Scientist: The target is a CASTOR ACT domain-containing protein from Kangiella: MDKKPHLKLLDAQFDVHRLLSMTDLEDLQGSWFLSSTDEELSLVCEAINRDLLKDTVQKSELGWRAIKVAGPLDFNLTGIIAGISQVLAEAEIPIFVVSTFDTDYVLVKERKLAEALVVLKKAGYVFV

The starting antibody Fv, numbered sequentially along each of its heavy (HC) and light (LC) chains, is: VH: QVQLVQSGAEVKKPGASVKVSCKASGYTFIKSTINWVRQAPGQGLEWMGWININQGKTDYAQKVQGRVTMTADTSTSTAYMDLRSLRSDDTAVYYCARFSYVDGSPDGGVWGQGTTVTVSS VL: DIVMTQTPLSLSVTPGQPASISCKSSQSLLNRFGDNELYWYLQKPGQPPQLLIYEGSYRLSGVPDRFSGSGSGTDFTLKISRVEAEDVGIYYCMQDYNDRLTFGQGTKVEIK

Predicted complex (target, then binder):
């Protein structure tokens, strides 16, 4: 039986933005994640930043909740995300995943949160 | 107050060029994308393209690809749409528009007042 | 480019009666986040277009609740539960799925 990490639902609401520029990023509040590629500048940040970003945003997907992978993390990270993603995919719940040096975050739309929690708990995930 | 004010009406002959201006005020121009949309008499709306002001990046509708150039002057907060090799079916009202979000939802867009371009022999 | 097809192109409606406008896209407008990139605009006579419905079904703030949007993927509907005199104009659906905007042909709504 594979171990399942504990999960933590973060209190903050998050938004996903495609940005036109990086000019306002110094002033971001709360948690945020930035991805910069040749094709896009993508920001995931807490919804408290909406007013700050109103002129910088090209396109947005608003209203996400973040499920953080909490401990224990004593097995490979590929297996962790695969397990969570499979449960949510079988329930047809779209996700946005952010991996950091220390852990992973799985984002689900606020309107899908209740369903996501039900299916993850049924699959044996514990929320802390 | 966010405004887009366009240049005045133009009358042109086939084969000529027209350059429509769109002066922005009340927001940070360099952070925005300006869309250009036209509407021929009695016809529907037709998107022509957009320009990302900060990067100068553009994308144009297939119908006008090769004949249109969109530019901006950040020192005057003015966007431009230059349409070349004019034809009679380019007769239209030309709009510039900026879209943004307010309080978590789209702001409905800010549109210029429109510039009538008439192409006739 | 994504082709947007509206039906009907013209509607004559008795005041207080409902109206319904169909919009079909040549491909799905459902993005990877589960949202439809479909917008409904009204252009009143002599005015630029104004946004009514975003992402297929959400009313913009200030838009009366007699306007509703529904549908997903390729098939969308705008409904006006009771048409009023100020609702006269041309209605357009518009897609923003691939940053290359395209509009439907427009549906002219007028009062009988």
């Amino acid at each position: 039986m594979d171990k399942k990490p504990h999960l933590k639902l973060l209190d903050a609401q998050f938004d996903v933005h495609r940005l036109l520029s990086m000019t306002d990023l110094e002033d971001l509040q709360g948690s945020w994640f930035l991805s910069s590629t040749d094709e896009e500048l993508s920001l995931v940040c807490e919804a408290i930043n909406r007013d700050l970003l109103k002129d910088t945003v090209q396109k947005s997907e608003l209203g996400w909740r973040a499920i953080k992978v909490a401990g224990p993390l004593d097995f490979n990270l590929t297996g962790i995300i695969a397990g969570i993603s499979q449960v949510l995919a079988e329930a047809e719940i779209p996700i946005f995943v952010v991996s950091t040096f220390d852990t992973d975050y799985v984002l689900v739309k606020e309107r899908k949160l209740a369903e996501a929690l039900v299916v993850l708990k049924k699959a044996g995930y514990v929320f802390v | 107050q966010v405004q887009l004010v366009q240049s005045g009406a133009e009358v042109k002959k086939p084969g000529a060029s027209v350059k429509v201006s769109c002066k922005a005020s009340g927001y940070t121009f360099i952070k925005s994308t300006i869309n250009w949309v036209r509407q021929a008499p009695g016809q529907g709306l037709e998107w022509m393209g957009w320009i990302n002001i900060n990067q100068g990046k553009t994308d144009y509708a297939q119908k006008v690809q090769g004949r249109v150039t969109m530019t901006a002057d950040t020192s005057t907060s003015t966007a431009y749409m230059d349409l070349r090799s004019l034809r009679s079916d380019d007769t239209a009202v030309y709009y510039c528009a900026r879209f943004s979000y307010v309080d978590g939802s789209p702001d409905g867009g800010v549109w210029g007042q429109g510039t009538t371009v008439t192409v006739s022999s | 480019d994504i082709v947007m097809t509206q039906t009907p192109l013209s509607l004559s409606v008795t005041p207080g009666q409902p109206a319904s406008i169909s919009c079909k896209s040549s491909q799905s407008l459902l993005n990877r986040f589960g949202d439809n990139e479909l917008y409904w605009y009204l252009q009143k006579p002599g005015q630029p277009p104004q946004l009514l419905i975003y992402e297929g079904s959400y009313r913009l703030s200030g838009v009366p609740d007699r306007f509703s949007g529904s549908g997903s993927g390729t098939d969308f509907t705008l409904k006006i539960s009771r048409v009023e005199a100020e609702d006269v104009g041309i209605y357009y659906c518009m897609q923003d799925y691939n940053d290359r905007l395209t509009f439907g042909q427009g549906t002219k709504v007028e009062i009988k």

Colleague: All structures and binding effects here are predictions from modelled interfaces, not measurements.

Scientist: What happens with LC Phe33Ile in CDR-L1 and LC Asp99Trp in CDR-L3?

Colleague: Predicted binding is greatly reduced, so the starting design remains the current lead. There, LC Phe33 rests against target Glu61, Trp64 and Phe96, while LC Asp99 forms salt bridges with target Arg18 and Lys59. The mutant cannot be placed reliably. Giving up aromatic packing, charge pairing or both could be responsible.

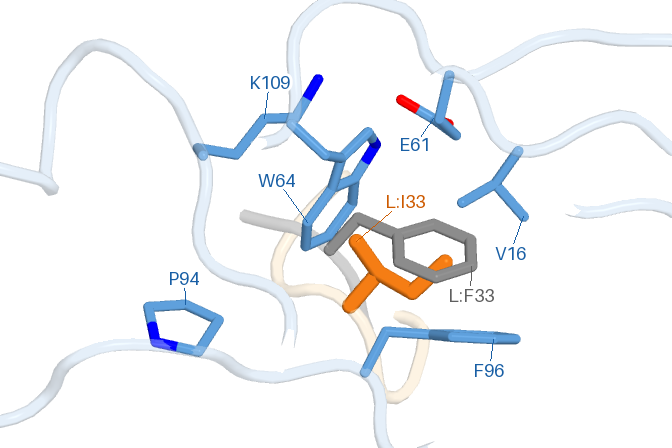
LC Phe33Ile, with the old side chain gray and the new one orange, near target Glu61, Trp64 and Phe96 in blue. Each close-up shows one of several predicted models, with close polar atoms joined by dashes; the text follows the consensus of the predictions, so the two can differ.

Scientist: And HC Ser32Phe in CDR-H1 with LC Asp35Pro in CDR-L1?

Colleague: The calculation strongly disfavors them. HC Ser32 only grazes target Leu20, and LC Asp35 pairs with target Lys109 and Arg111 while lying against the like-charged Glu61. No dependable structure emerges, but phenylalanine may crowd its site, or proline may distort its loop.

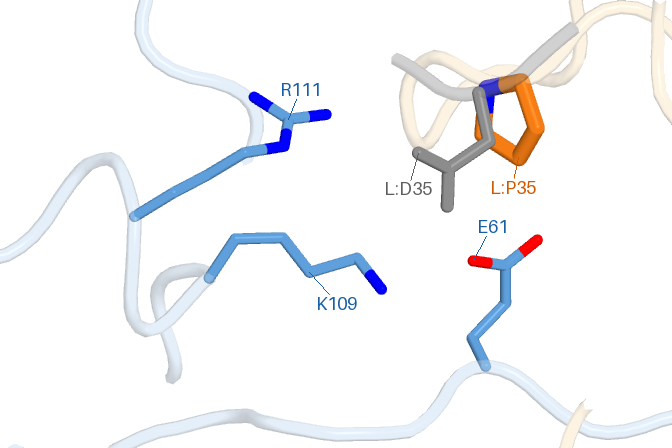
LC Asp35Pro with target Glu61, Lys109 and Arg111.

Scientist: What about LC Arg32Met and LC Gly34Trp, both in CDR-L1?

Colleague: This mutant is predicted to bind more weakly. In the current lead, LC Arg32 brushes target Pro94 and Phe96, and the LC Gly34 backbone hydrogen-bonds to target Arg111. The new arrangement is uncertain, so tryptophan's bulk is only one possible cause.

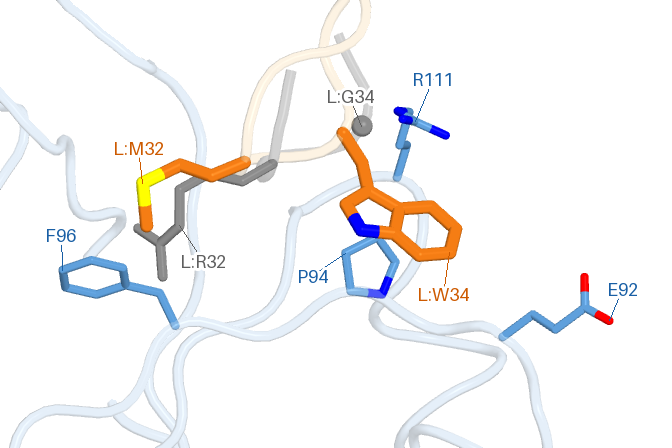
LC Gly34Trp and LC Arg32Met near target Pro94, Phe96 and Arg111.

Scientist: How does HC Gly104Tyr in CDR-H3 fare?

Colleague: It is predicted to improve binding and becomes the current lead. Glycine hardly reaches target Arg50 and Leu62, whereas tyrosine packs against Leu62, plausibly covering hydrophobic surface. HC Tyr27 and HC Thr28 also engage target Asp55, and HC Val102 meets target Arg50, although HC Ser100 loses its hydrogen bond to the target Lys54 backbone.

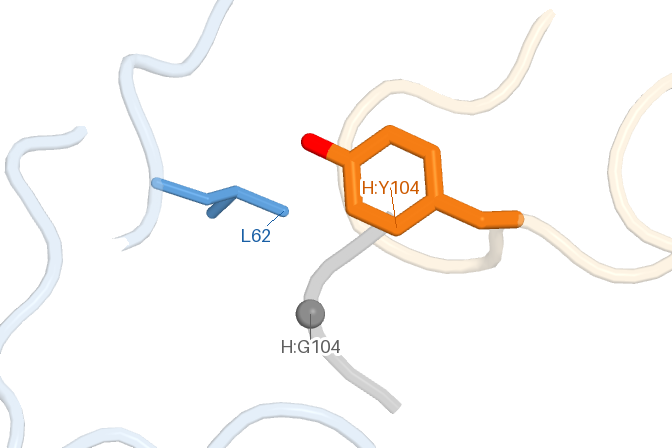
HC Gly104Tyr beside target Leu62, with the old binder laid onto the new pose.

Scientist: What does HC Tyr101Trp do in that loop?

Colleague: Predicted binding is essentially unchanged, so tyrosine stays. It lies along target Gln58, Lys59 and Ser60, while tryptophan only skims Gln58 and Leu62. LC Tyr58 also loses a hydrogen bond to target Arg111. The contacts do not explain why these losses cost so little.

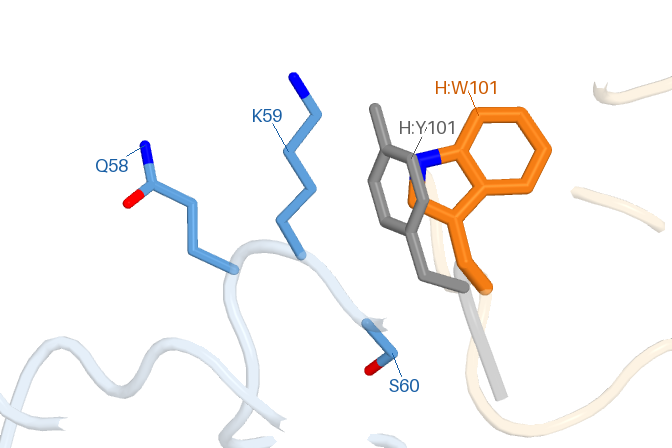
HC Tyr101Trp with target Gln58, Lys59 and Ser60.

Scientist: Suppose HC Thr33Ser in CDR-H1 is paired with LC Asp35Ser?

Colleague: Predicted binding is improved, and both enter the current lead. LC Ser35 gives up the salt bridges to target Lys109 and Arg111 but hydrogen-bonds to Glu61, probably relieving repulsion between neighboring acids. HC Ser33 settles against target Leu20, which threonine scarcely reached. HC Trp50 also packs there, and HC Asn52 bonds to that leucine's backbone, though CDR-H3 sheds some packing. Neither substitution can be credited alone.

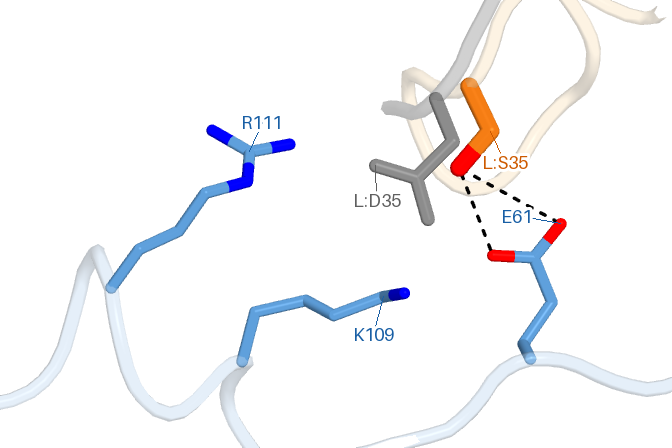
LC Asp35Ser with target Glu61, Lys109 and Arg111.

Scientist: And HC Asn54Ser in CDR-H2?

Colleague: The calculation shows no clear preference, and the current lead stands. Asparagine rests on target Ser21, while the shorter serine makes only glancing contact with Leu20 and Ser21. That suggests asparagine's packing contributes little.

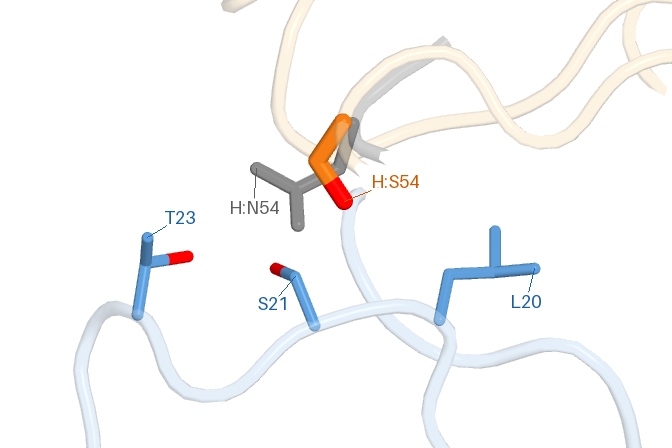
HC Asn54Ser near target Leu20, Ser21 and Thr23.

Scientist: How does HC Tyr101Trp behave in this newer background?

Colleague: Predicted binding is again about the same, so it is not kept. Here tyrosine contacts target Ser60 and Leu62. Tryptophan instead packs against target Gln58 and hydrogen-bonds to its backbone, while HC Val102 gains target Val57. The two aromatics appear to offer comparable alternatives.

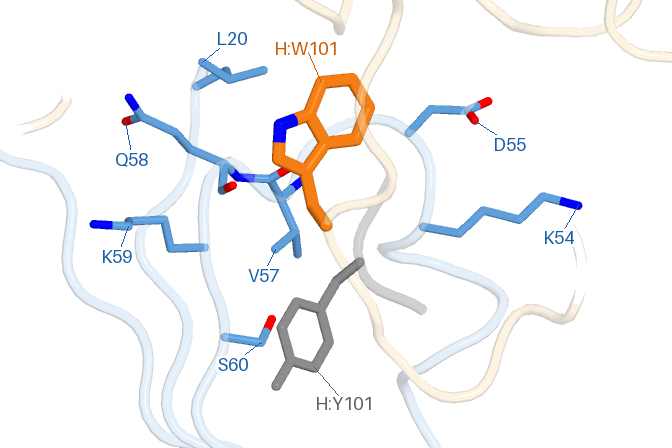
HC Tyr101Trp near target Val57, Gln58, Lys59 and Ser60.

Scientist: What about HC Asn54Pro together with HC Gly109Tyr in CDR-H3?

Colleague: This mutant is predicted to bind more tightly and becomes the current lead. Proline keeps the contact with target Ser21, and HC position 109 has no persistent target contact before or after. Elsewhere, HC Thr28 packs against target Asp55 as HC Lys31 leaves it, HC Trp50 reaches target Gln58, and HC Arg98 bonds to the target Lys54 backbone. Adding proline or replacing glycine could steady the loops, but their contributions cannot be separated.

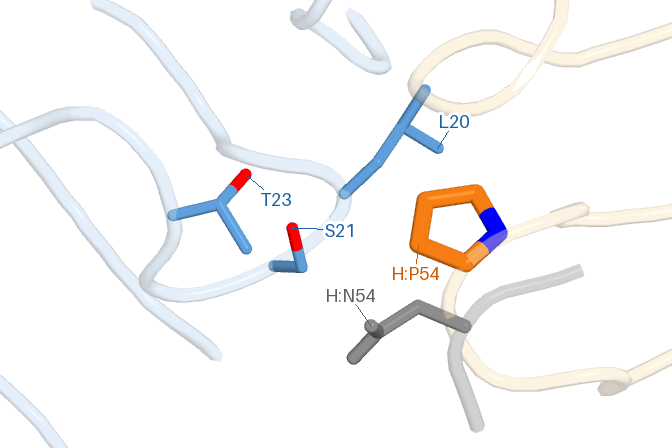
HC Asn54Pro near target Leu20, Ser21 and Thr23.

Scientist: What follows from HC Ser33Met plus LC Glu55Leu in CDR-L2?

Colleague: Together they are predicted to impair binding. Leucine removes a like charge near target Glu61 but finds no lasting partner. Methionine keeps target Leu20 and adds Gln58, while HC Trp50 loses both, and HC Ser32 loses its bond to the target Asp55 backbone. The longer side chain may displace useful neighbors, though the LC substitution could also contribute.

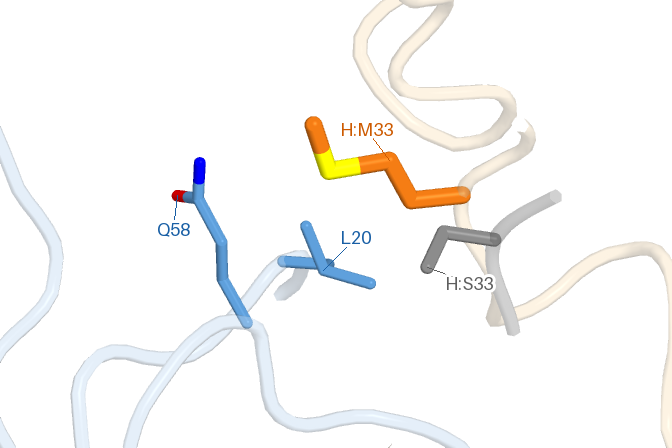
HC Ser33Met with target Leu20 and Gln58.

Scientist: And HC Val102Asn in CDR-H3?

Colleague: Predicted binding is reduced. Like valine, asparagine sits against target Arg50, Lys54 and Val57, and it adds a hydrogen bond to the Arg50 backbone. However, HC Arg98 loses its bond to target Lys54. Arginine and lysine have nonpolar stems, so this patch may suit valine better than an amide that must shed water.

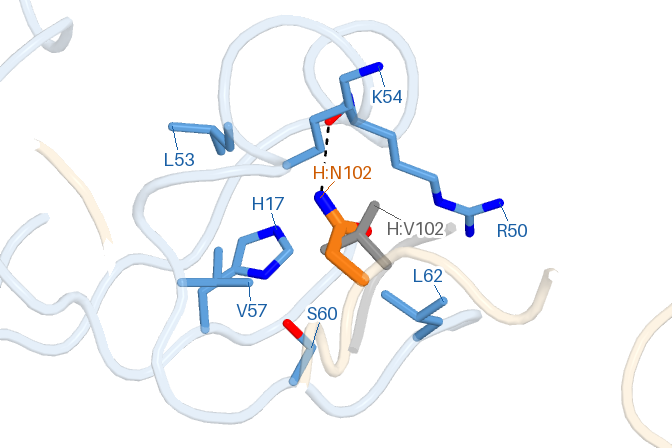
HC Val102Asn among target Arg50, Lys54 and Val57.

Scientist: How does LC Asp96Trp in CDR-L3 compare?

Colleague: It is disfavored by the calculation. Tryptophan keeps the backbone hydrogen bond to target Lys59 and packs against Gln58 and Lys59, but cannot form aspartate's salt bridge. LC Asp99 loses its bridge to that lysine too, and HC Asp103 approaches the like-charged target Asp51. Added packing apparently fails to replace charge pairing.

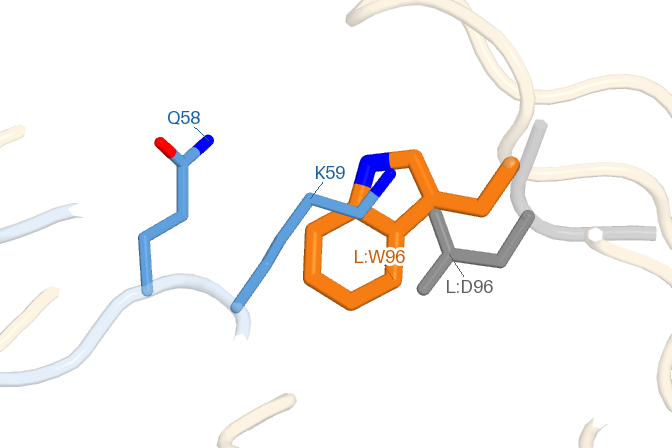
LC Asp96Trp with target Gln58 and Lys59.

Scientist: What about LC Gly34Ile with LC Tyr58Phe in CDR-L2?

Colleague: Predicted binding hardly moves, and neither is adopted. Isoleucine trades glycine's backbone bond to target Arg111 for packing against Pro94, perhaps an even exchange. Phenylalanine gives up only tyrosine's faint contact with target Arg111.

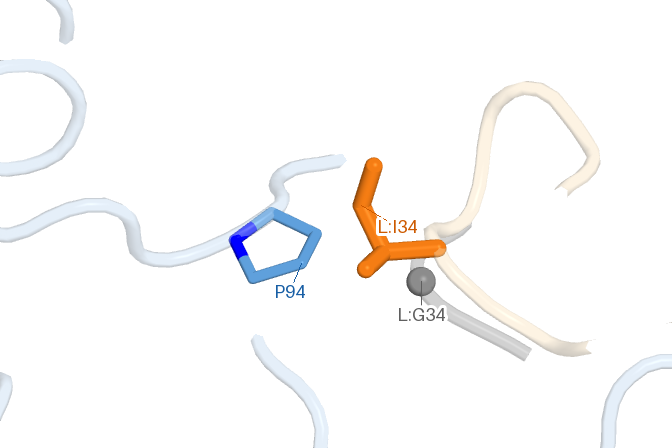
LC Gly34Ile beside target Pro94.

Scientist: And HC Ser32Asn combined with HC Pro54Asn?

Colleague: The pair is predicted to bind far more weakly. HC Asn32 retains serine's bond to the target Asp55 backbone and adds contact with Leu20, while HC Asn54 still meets target Ser21. HC Tyr101 loses target Gln58, but that hardly explains so large a drop.

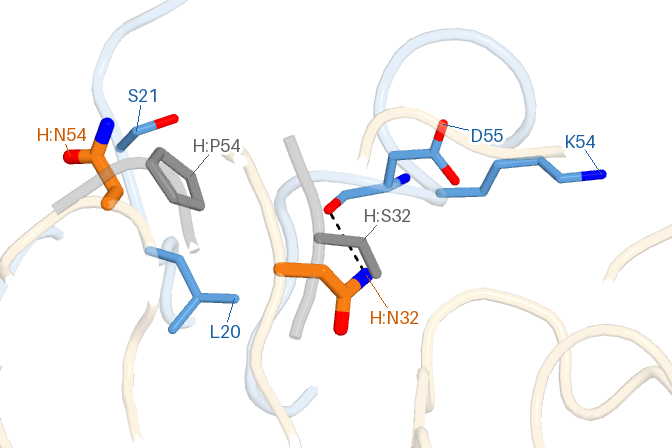
HC Ser32Asn and HC Pro54Asn near target Leu20, Ser21 and Asp55.

Scientist: What does HC Ser32Asn do alone?

Colleague: It is predicted to impair binding severely even with HC Pro54 in place. Asparagine keeps the bond to target Asp55 and packs against it, but HC Ser33 and HC Asn52 lose their hold on target Leu20. Those losses are not seen in the double mutant, so the mechanism is uncertain. The position may have little room beyond serine.

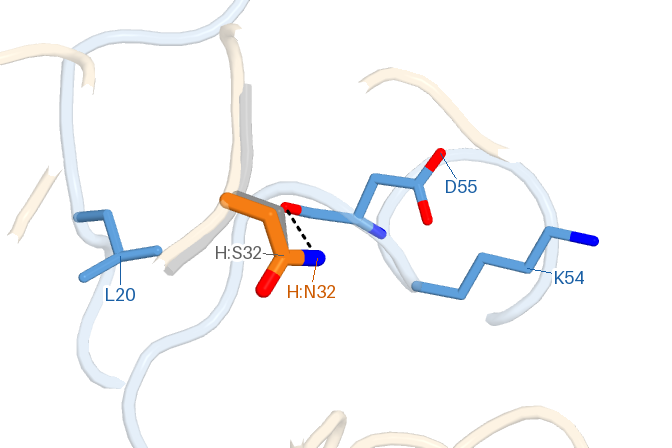
HC Ser32Asn with target Leu20, Lys54 and Asp55.

Scientist: How about HC Val102Ala?

Colleague: The calculation disfavors it. Alanine retains target Lys54 and Val57 but no longer reaches Arg50. Other losses include the salt bridge from LC Asp96 to target Lys59, and HC Asp103 nears target Asp51. Together with the asparagine result, this suggests that both valine's size and its nonpolar character matter.

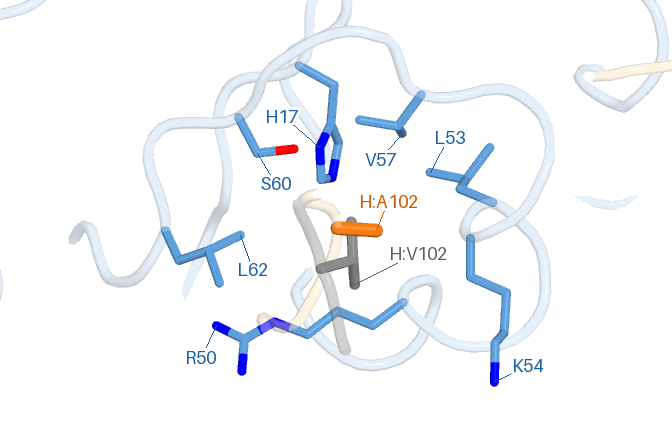
HC Val102Ala among target Arg50, Lys54 and Val57.

Scientist: Which design comes out best overall?

Colleague: It carries HC Thr33Ser, HC Asn54Pro, HC Gly104Tyr, HC Gly109Tyr and LC Asp35Ser. Its interface is modelled with confidence, and it is predicted to bind far more tightly than the start: VH: QVQLVQSGAEVKKPGASVKVSCKASGYTFIKSSINWVRQAPGQGLEWMGWINIPQGKTDYAQKVQGRVTMTADTSTSTAYMDLRSLRSDDTAVYYCARFSYVDYSPDGYVWGQGTTVTVSS VL: DIVMTQTPLSLSVTPGQPASISCKSSQSLLNRFGSNELYWYLQKPGQPPQLLIYEGSYRLSGVPDRFSGSGSGTDFTLKISRVEAEDVGIYYCMQDYNDRLTFGQGTKVEIK

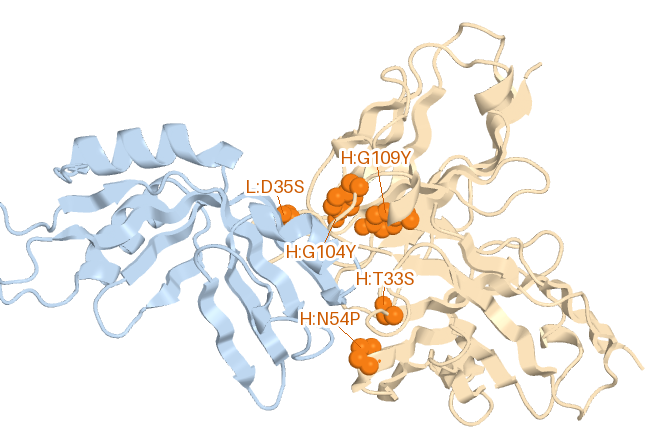
The whole final complex, with the target pale blue, the binder pale orange and side chains that differ from the start as orange spheres.

Scientist: So what does this target want from a binder?

Colleague: The predictions favor tyrosine at HC 104 against target Leu62, valine at HC 102 against target Arg50, Lys54 and Val57, and either tyrosine or tryptophan at HC 101. They favor serine at HC 32, bonded to the target Asp55 backbone, and aspartate at LC 96 facing target Lys59.

With less certainty, because the evidence comes from paired substitutions, they support LC Phe33 on target Trp64 and Phe96, LC Asp99 by target Arg18 and Lys59, neutral LC Ser35 beside target Glu61, and small HC Ser33 sharing target Leu20 with HC Trp50. HC Pro54 and HC Tyr109 are favored together.

The predictions argue against enlarging HC 32, shrinking HC 102 or making it polar, and trading the CDR-L3 acids for bulky aromatics.